The target was an archaeal 16S rRNA aminocarboxypropyltransferase, with the sequence: MRIGYVYLHQDDPAKSTMKKLQKFKMAEQINRDRMGGYVVLRYDADRTLLPDDRSAVERKGICIIEGSWNLGDLLGSYRKGIERKLPVLMAGNPVNFGKFNKLSSVEAVVGALFITGHIDQAKGMIGKFTWGHTFIELNMELFKSYSACQTMEDLENVYLEFDIDPNI

The starting design was an 82-residue helical minibinder: MSDEEVQKLIDELLESTRKHYKFMREAKKLREEGKITEEEENELKLKARGELHDEVKADKKYMTDKQKKEMWKKLRKEMEKH

This is the structural model for those sequences.
């Protein structure tokens, strides 16, 4: 399935996980005007991604916005597509290891792929990173539980079971 | 394994986690002092993280799903302190 990313300006593009995946032809840089129809991952979306989003993901793909969100690059100008936030996940990347929701772009996409049942693609993508297996292992129990959710009530029960504050 | 034996493994893993974060802070200090490069710091962090990951994976094979969730919750709370 298609993985698109909208690249905002960053200080160090050599650290971009999406640009690395593009070198392997696993992601494609797109413009804002091409975001339509994608499932767009945003931390500030109203709806949380659940397994029932599989059909929307398969229709066009997953899009992520990568870069520094400064005052000149308002999030509102990128409000397109089918917006979803991820359920709470723990970062495995070197910068934010062990922190909730401080995911690299590849971790966010891989999380979405796992939750929507696209496990082989998720493993192929994260496998390009030496820390990739750490992300998977840290979140395996959460992935198992999130992948079994059908409703927001199911997700809320997972958060209670794992003692997760959903507003972190 | 009994819940008591699993709790002992979790306690040992929590101590390994604390040592891991202490090592990470020491590596960062060395880089800030100019004694190692950013690349050398990242290599040290990746090696230490791999060692902790291997310990977690080894301990999980002896646990039920319930015990794995308890281990996860305790590890997460420890990681939040750092």
């Amino acid at each position: 399935m298609r993985i698109g990313y909208v690249y905002l300006h960053q200080d160090d593009p050599a650290k971009s996980t999406m640009k690395k995946l593009q070198k392997f032809k696993m992601a494609e840089q797109i413009n804002r005007d091409r975001m339509g129809g994608y499932v767009v991952l945003r931390y500030d979306a109203d709806r949380t991604l659940l397994p029932d989003d599989r059909s929307a993901v398969e229709r066009k793909g997953i899009c992520i916005i990568e870069g520094s969100w400064n005052l000149g690059d308002l999030l509102g100008s990128y409000r397109k597509g089918i917006e979803r936030k991820l359920p709470v996940l723990m970062a495995g990347n070197p910068v934010n290891f062990g922190k909730f929701n401080k995911l690299s772009s590849v971790e966010a996409v891989v999380g979405a792929l796992f939750i929507t049942g696209h496990i082989d693609q998720a493993k192929g993508m994260i496998g390009k990173f030496t820390w990739g297996h750490t992300f998977i292992e840290l979140n395996m129990e959460l992935f198992k539980s999130y992948s079994a959710c059908q409703t927001m009530e199911d997700l809320e029960n997972v958060y209670l079971e794992f003692d997760i504050d959903p507003n972190i | 394994m009994s819940d008591e034996e699993v709790q002992k493994l979790i306690d040992e893993l929590l101590e390994s986690t604390r040592k891991h974060y202490k090592f990470m802070r020491e590596a960062k200090k060395l880089r800030e002092e100019g004694k190692i490069t950013e690349e050398e710091e990242n290599e040290l962090k990746l090696k230490a993280r791999g060692e902790l990951h291997d310990e977690v994976k080894a301990d999980k094979k002896y646990m039920t799903d319930k015990q794995k969730k308890e281990m996860w919750k305790k590890l997460r709370k420890e990681m939040e302190k750092h």

The site combined nonpolar target residues, among them Met90, Pro94, Phe97, Phe100, Trp131 and Phe162, with the acidic Glu137, Glu141, Glu161 and Asp163. All structures and outcomes described here were computed, not measured. Each variant was made from, and compared with, the best design so far, called the incumbent. Mutations were confined to the binder, and residues numbered 90 or above belong to the target.

The first variant changed lysine 69 to asparagine and lysine 73 to serine in helix 3. Both lysines had rested against target Phe162, with Lys69 forming a salt bridge to Glu161 and Lys73 a hydrogen bond to its backbone. The predicted grip on the target was greatly loosened. The variant could not be placed reliably, so its contacts were unknown, but removing two positive charges beside an acidic patch was a plausible cause.

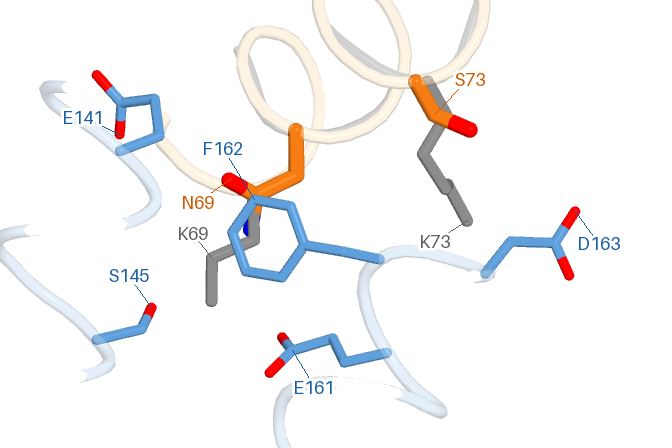
Lysine 69 to asparagine and lysine 73 to serine, overlaid on the earlier pose, with old side chains gray, new ones orange, and target residues including Glu161, Phe162 and Asp163 blue. Only one of the repeated predictions is pictured each time, with dashes for its possible hydrogen bonds; the discussion ignores those that don't recur across predictions.

Histidine 53 to alanine removed a helix 2 ring that had lain against target His133 and Glu137. The predicted outcome was a large gain of affinity, and the variant became the incumbent. Ala53 touched Thr134 and Glu137, while binder Leu46 reached Thr130 and Lys57 reached Glu137. The small methyl group probably let the two helices sit closer together.

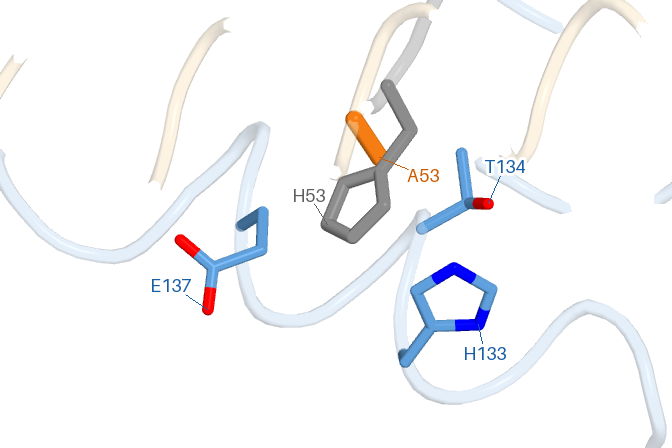
Histidine 53 to alanine, with target His133, Thr134 and Glu137.

Arginine 49 to threonine, one turn away, replaced a residue that had contacted target Phe97 and hydrogen-bonded to the Pro94 backbone. The variant ranked above the incumbent in predicted binding and was carried forward. Thr49 stayed on Phe97, joined by binder Tyr21 and Met24, and Lys45 took over the bond to Pro94. A shorter side chain may have made room for these neighbours.

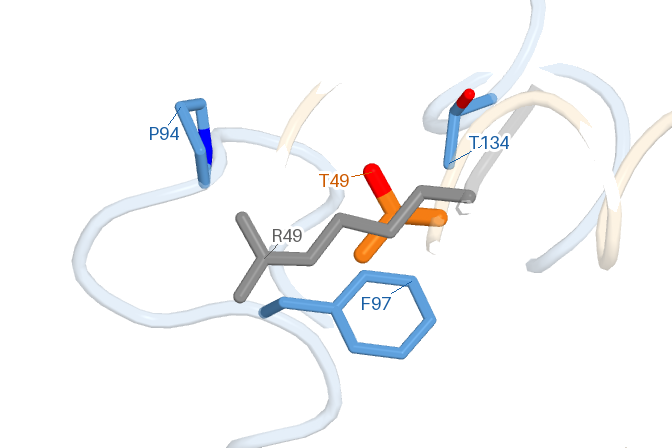
Arginine 49 to threonine, with target Pro94, Phe97 and Thr134.

Lysine 69 to asparagine was then made alone, again replacing the partner of target Glu161 and Phe162. The modelled hold became much weaker. Asn69 still touched Phe162 and hydrogen-bonded to Glu161, which suggested that a short, neutral amide was a poor substitute for the salt bridge.

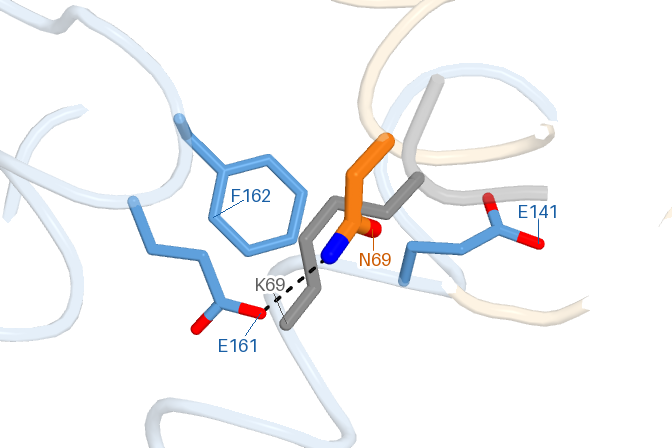
Lysine 69 to asparagine, with target Glu141, Glu161 and Phe162.

Lysine 69 to arginine, at the same salt bridge, was paired with asparagine 42 to aspartate, at a helix 2 position without a persistent target contact. A loss of affinity was predicted. Arg69 kept Phe162 but did not pair with Glu161, and Asp42 remained unengaged. Positive charge alone may not have sufficed at position 69, although the new aspartate could also have contributed.

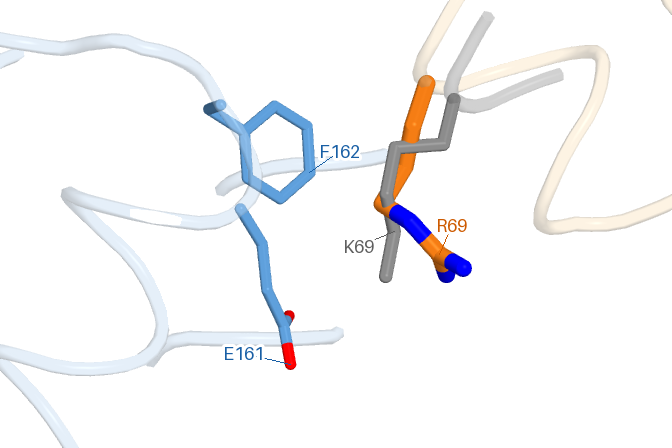
Lysine 69 to arginine, with target Glu161 and Phe162.

Threonine 49 to lysine and aspartate 54 to proline altered helix 2, where Thr49 had leaned on target Phe97 and Asp54 had grazed His133. The prediction placed this variant far below the incumbent. Lys49 retained Phe97, Pro54 had no lasting partner, and binder Leu52, Ala53 and Val56 each lost a contact. Proline, which lacks a backbone amide hydrogen, may have distorted the helix, but its effect could not be separated from that of the lysine.

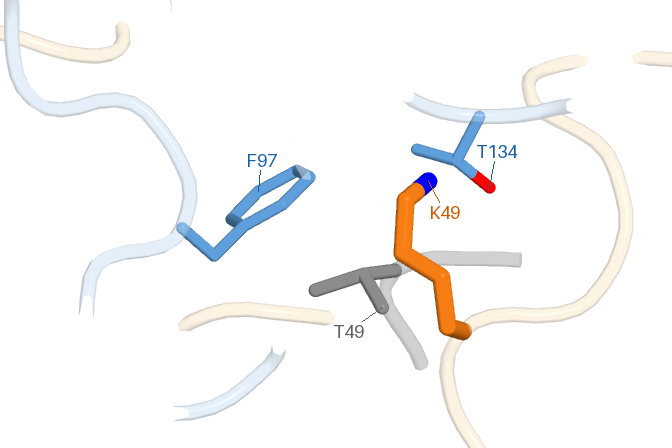
Threonine 49 to lysine, with target Phe97 and Thr134.

Histidine 20 to leucine in helix 1 accompanied leucine 46 to alanine in helix 2. His20 had no stable contact in the incumbent, whereas Leu46 lay against target Pro94 and Trp131. The computed grip tightened, and both mutations were kept. Leu20 reached Phe97, Ala46 retained both partners, binder Asn42 met Pro94, and the Gly50 backbone hydrogen-bonded to His133. Better nonpolar cover of Phe97, closer seating of helix 2, or both could have accounted for the gain.

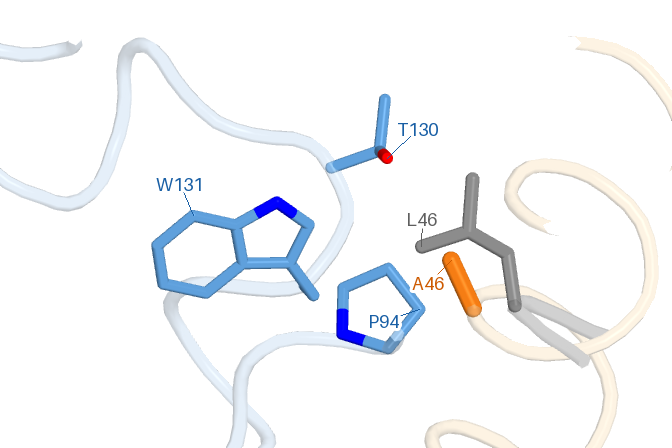
Leucine 46 to alanine, with target Pro94, Thr130 and Trp131.

Lysine 68 to glutamine and arginine 76 to phenylalanine removed two charges from helix 3. Lys68 had touched target Glu141, close to the like-charged Lys144, and Arg76 had lain across Met90 and Phe100. Predicted affinity was essentially unchanged, so the incumbent stayed. Gln68 kept Glu141 and Phe76 added Leu142, but binder Trp72 exchanged Met90 and Phe100 for packing against Leu138 and Glu141. The packing seemed to have been redistributed without net benefit.

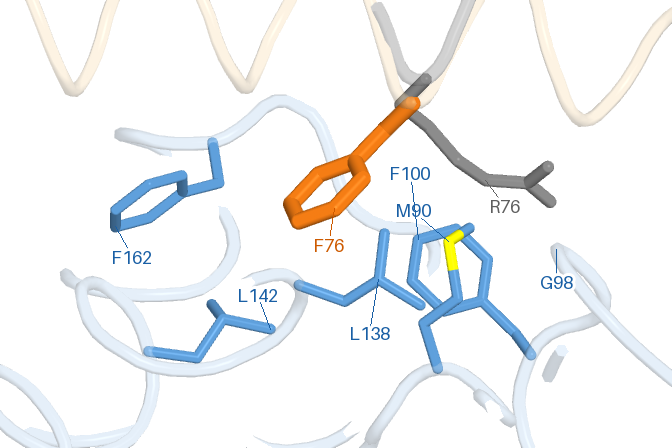
Arginine 76 to phenylalanine, with target residues including Met90, Phe100 and Leu142.

Alanine 46 to serine added a hydroxyl where the methyl group had met target Pro94 and Trp131. The variant was expected to bind about as well as the incumbent and was not adopted. Ser46 kept only Trp131, suggesting that a small polar residue was tolerated here.

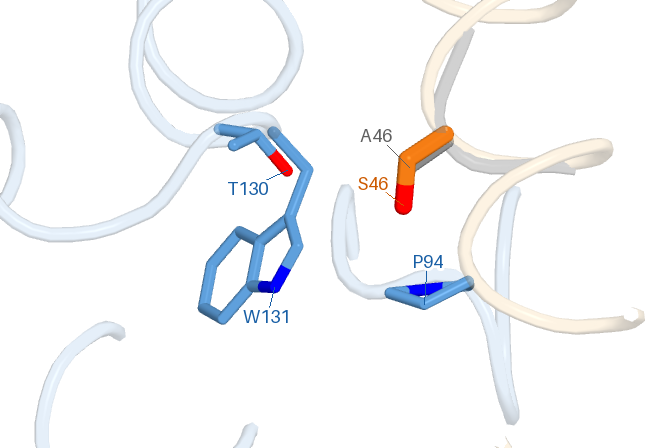
Alanine 46 to serine, with target Pro94, Thr130 and Trp131.

Aspartate 54 to proline, made alone, removed a side chain that by now hydrogen-bonded to target His133. The predicted grip loosened. Pro54 had no regular partner, and although some contacts formed elsewhere, binder Asn42 left Pro94, Lys45 lost its bond to that residue, and Ala46 left Trp131. Changes so far along helix 2 were consistent with a disturbed backbone.

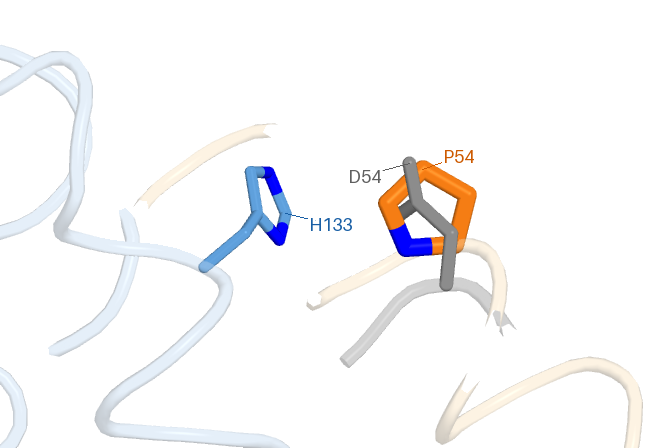
Aspartate 54 to proline, with target His133.

Glutamate 51 to alanine shortened a helix 2 residue that had no sustained contact with the target. No appreciable change in affinity was predicted, and the incumbent was retained. Ala51 was equally uninvolved, as would be expected of a position outside the interface.

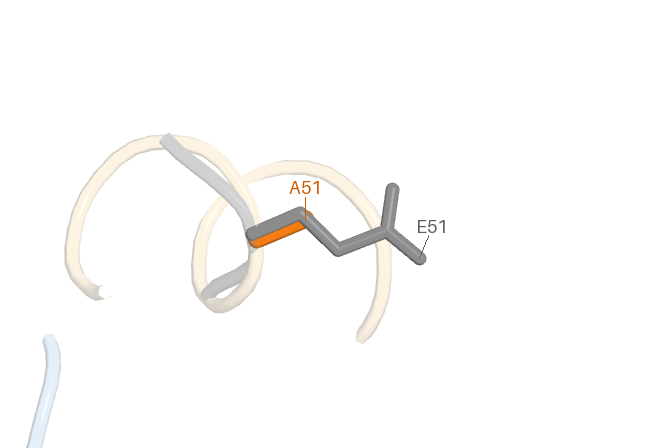
Glutamate 51 to alanine, with no target residue near enough to be drawn.

Methionine 24 to glutamate put a charge on helix 1 where the methionine had touched target Phe97. The variant ranked alongside the incumbent in computed binding and did not replace it. Glu24 gave up the contact, which was perhaps dispensable because binder Leu20, Tyr21, Thr49 and Met79 also surrounded that ring.

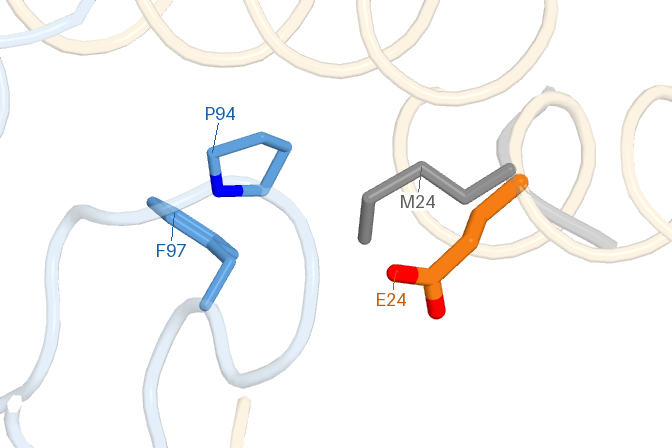
Methionine 24 to glutamate, with target Pro94 and Phe97.

Alanine 53 to threonine was combined with aspartate 65 to glutamine. Ala53 had sat against target Thr134 and Glu137, while Asp65 in helix 3 had no consistent partner. The modelled hold stayed much as it was, and neither mutation was kept. Thr53 preserved both contacts, and Gln65 only brushed Glu141 and Lys144. Position 53 apparently had room for threonine. The hydrogen bonds from binder Gly50 and Asp54 to His133 disappeared without evident cost, supporting a backbone explanation for the earlier proline result.

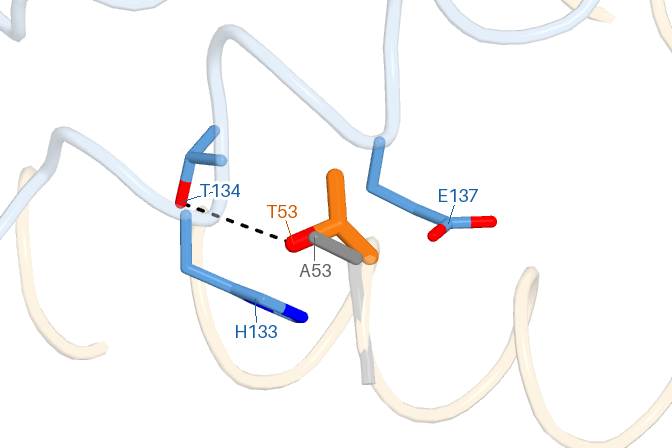
Alanine 53 to threonine, with target His133, Thr134 and Glu137.

Aspartate 65 to tryptophan placed a large ring at the same unengaged position. The predicted outcome was no real change in affinity, leaving the incumbent in place. Trp65 lay against target Glu141 and Lys144, but these charged residues probably offered little nonpolar surface to bury.

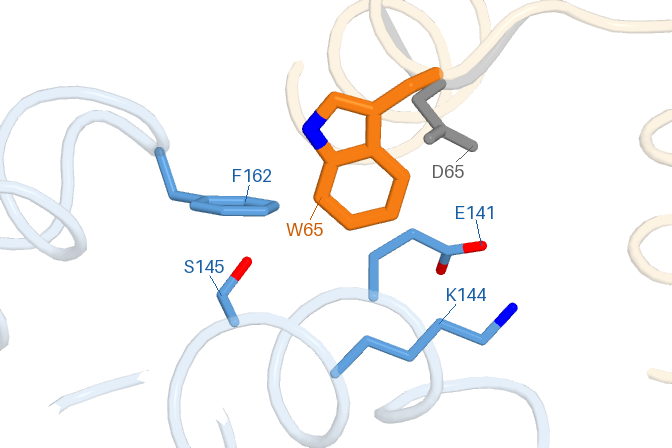
Aspartate 65 to tryptophan, with target Glu141, Lys144, Ser145 and Phe162.

Valine 56 to arginine replaced a helix 2 residue that had touched target Glu137. The variant was predicted to bind on a par with the incumbent and was set aside. Arg56 formed a salt bridge with Glu137 while binder Lys57 lost its contact there, so one interaction may simply have displaced another.

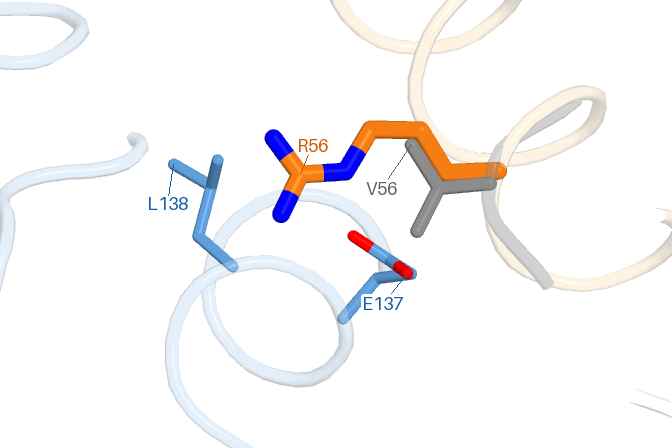
Valine 56 to arginine, with target Glu137 and Leu138.

Lysine 60 to asparagine changed a helix 2 residue that had formed salt bridges with target Glu137 and Glu141. The computed grip was about the same, and the incumbent stood. Asn60 scarcely reached Glu141. The contacts did not explain this tolerance, although salt bridges exposed to water often contribute little.

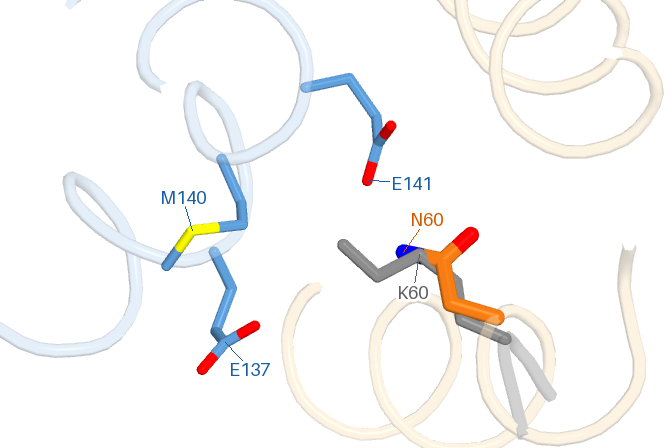
Lysine 60 to asparagine, with target Glu137, Met140 and Glu141.

Lysine 45 to methionine and threonine 49 to lysine were made together in helix 2. Lys45 had touched target Pro94 and hydrogen-bonded to its backbone, and Thr49 had contacted Phe97. Affinity was predicted to fall. Met45 made no lasting contact, while Lys49 kept Phe97 and took the bond to Pro94, much as Arg49 once had. Binder Asn42 and Ala46 lost Pro94 and Trp131, respectively. A long residue at position 49 may again have hindered close seating, though neither mutation was tested alone.

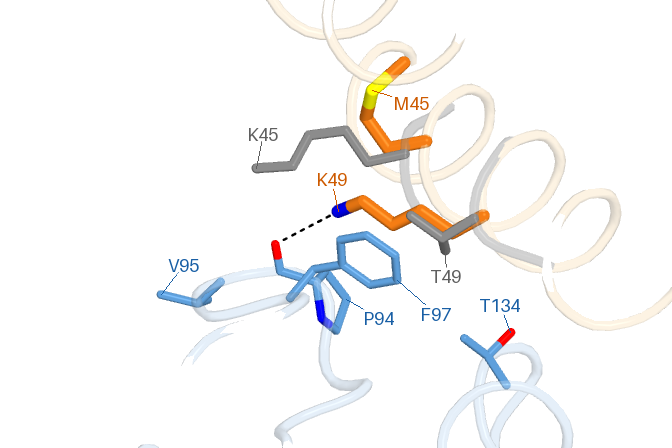
Threonine 49 to lysine and lysine 45 to methionine, with target Pro94, Val95, Phe97 and Thr134.

Lysine 68 to arginine conserved the charge of a helix 3 residue lying against target Glu141 and near Lys144. In predicted binding the variant ranked level with the incumbent, which was retained. Arg68 had the same contact and the same like-charged neighbour, so the local balance had probably changed little.

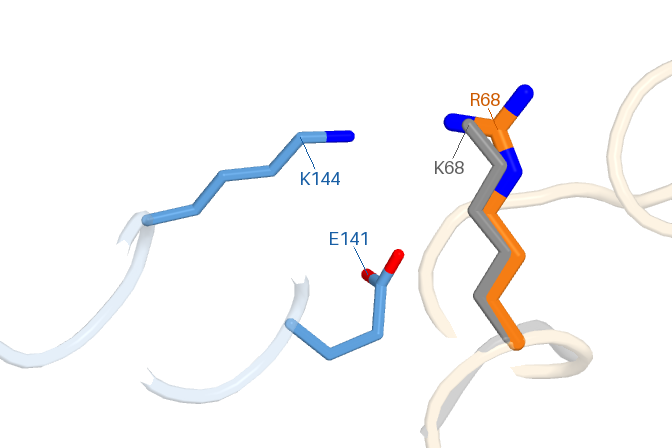
Lysine 68 to arginine, with target Glu141 and Lys144.

The best design overall carried histidine 53 to alanine, arginine 49 to threonine, histidine 20 to leucine and leucine 46 to alanine. Its interface was modelled with confidence, and it was predicted to bind far better than the starting design.

Its sequence was: MSDEEVQKLIDELLESTRKLYKFMREAKKLREEGKITEEEENELKAKATGELADEVKADKKYMTDKQKKEMWKKLRKEMEKH

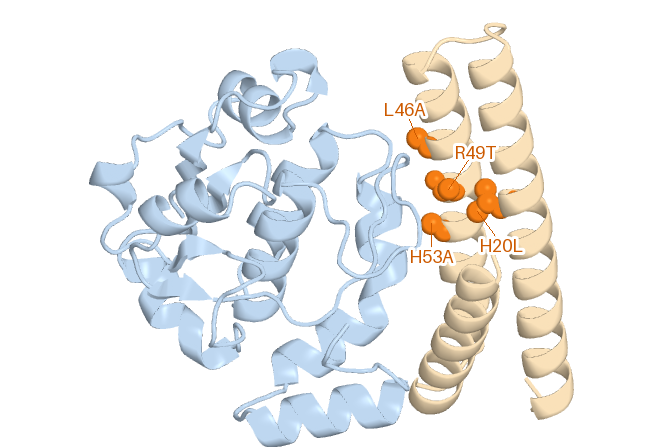
The final complex, with the target pale blue, the binder pale orange, and side chains that differ from the start as orange spheres.

Taken together, the predictions favored compact side chains on the face of binder helix 2 that met the target. The clearest cases were alanine at position 53, against Thr134 and Glu137, and threonine at 49, against Phe97. Alanine at 46, beside Pro94 and Trp131, was favored jointly with leucine at 20, which added to the nonpolar cover of Phe97. On helix 3 the predictions favored lysine at 69, paired with Glu161. Binder Trp72 sat among Met90, Phe100, Leu142, Phe162 and Ile164, and Lys73 paired with Asp163, but the importance of these two residues was inferred from contacts, since neither was mutated alone.

The changes to avoid were proline at 54, histidine at 53, a long basic residue at 49, and loss of the salt bridge at 69. Substitutions tried at 24, 51, 56, 60, 65, 68 and 76 made little predicted difference, even when they added contacts. In these models the target favored a closely seated, undistorted helix and a well-placed lysine over extra contacts with its charged surface.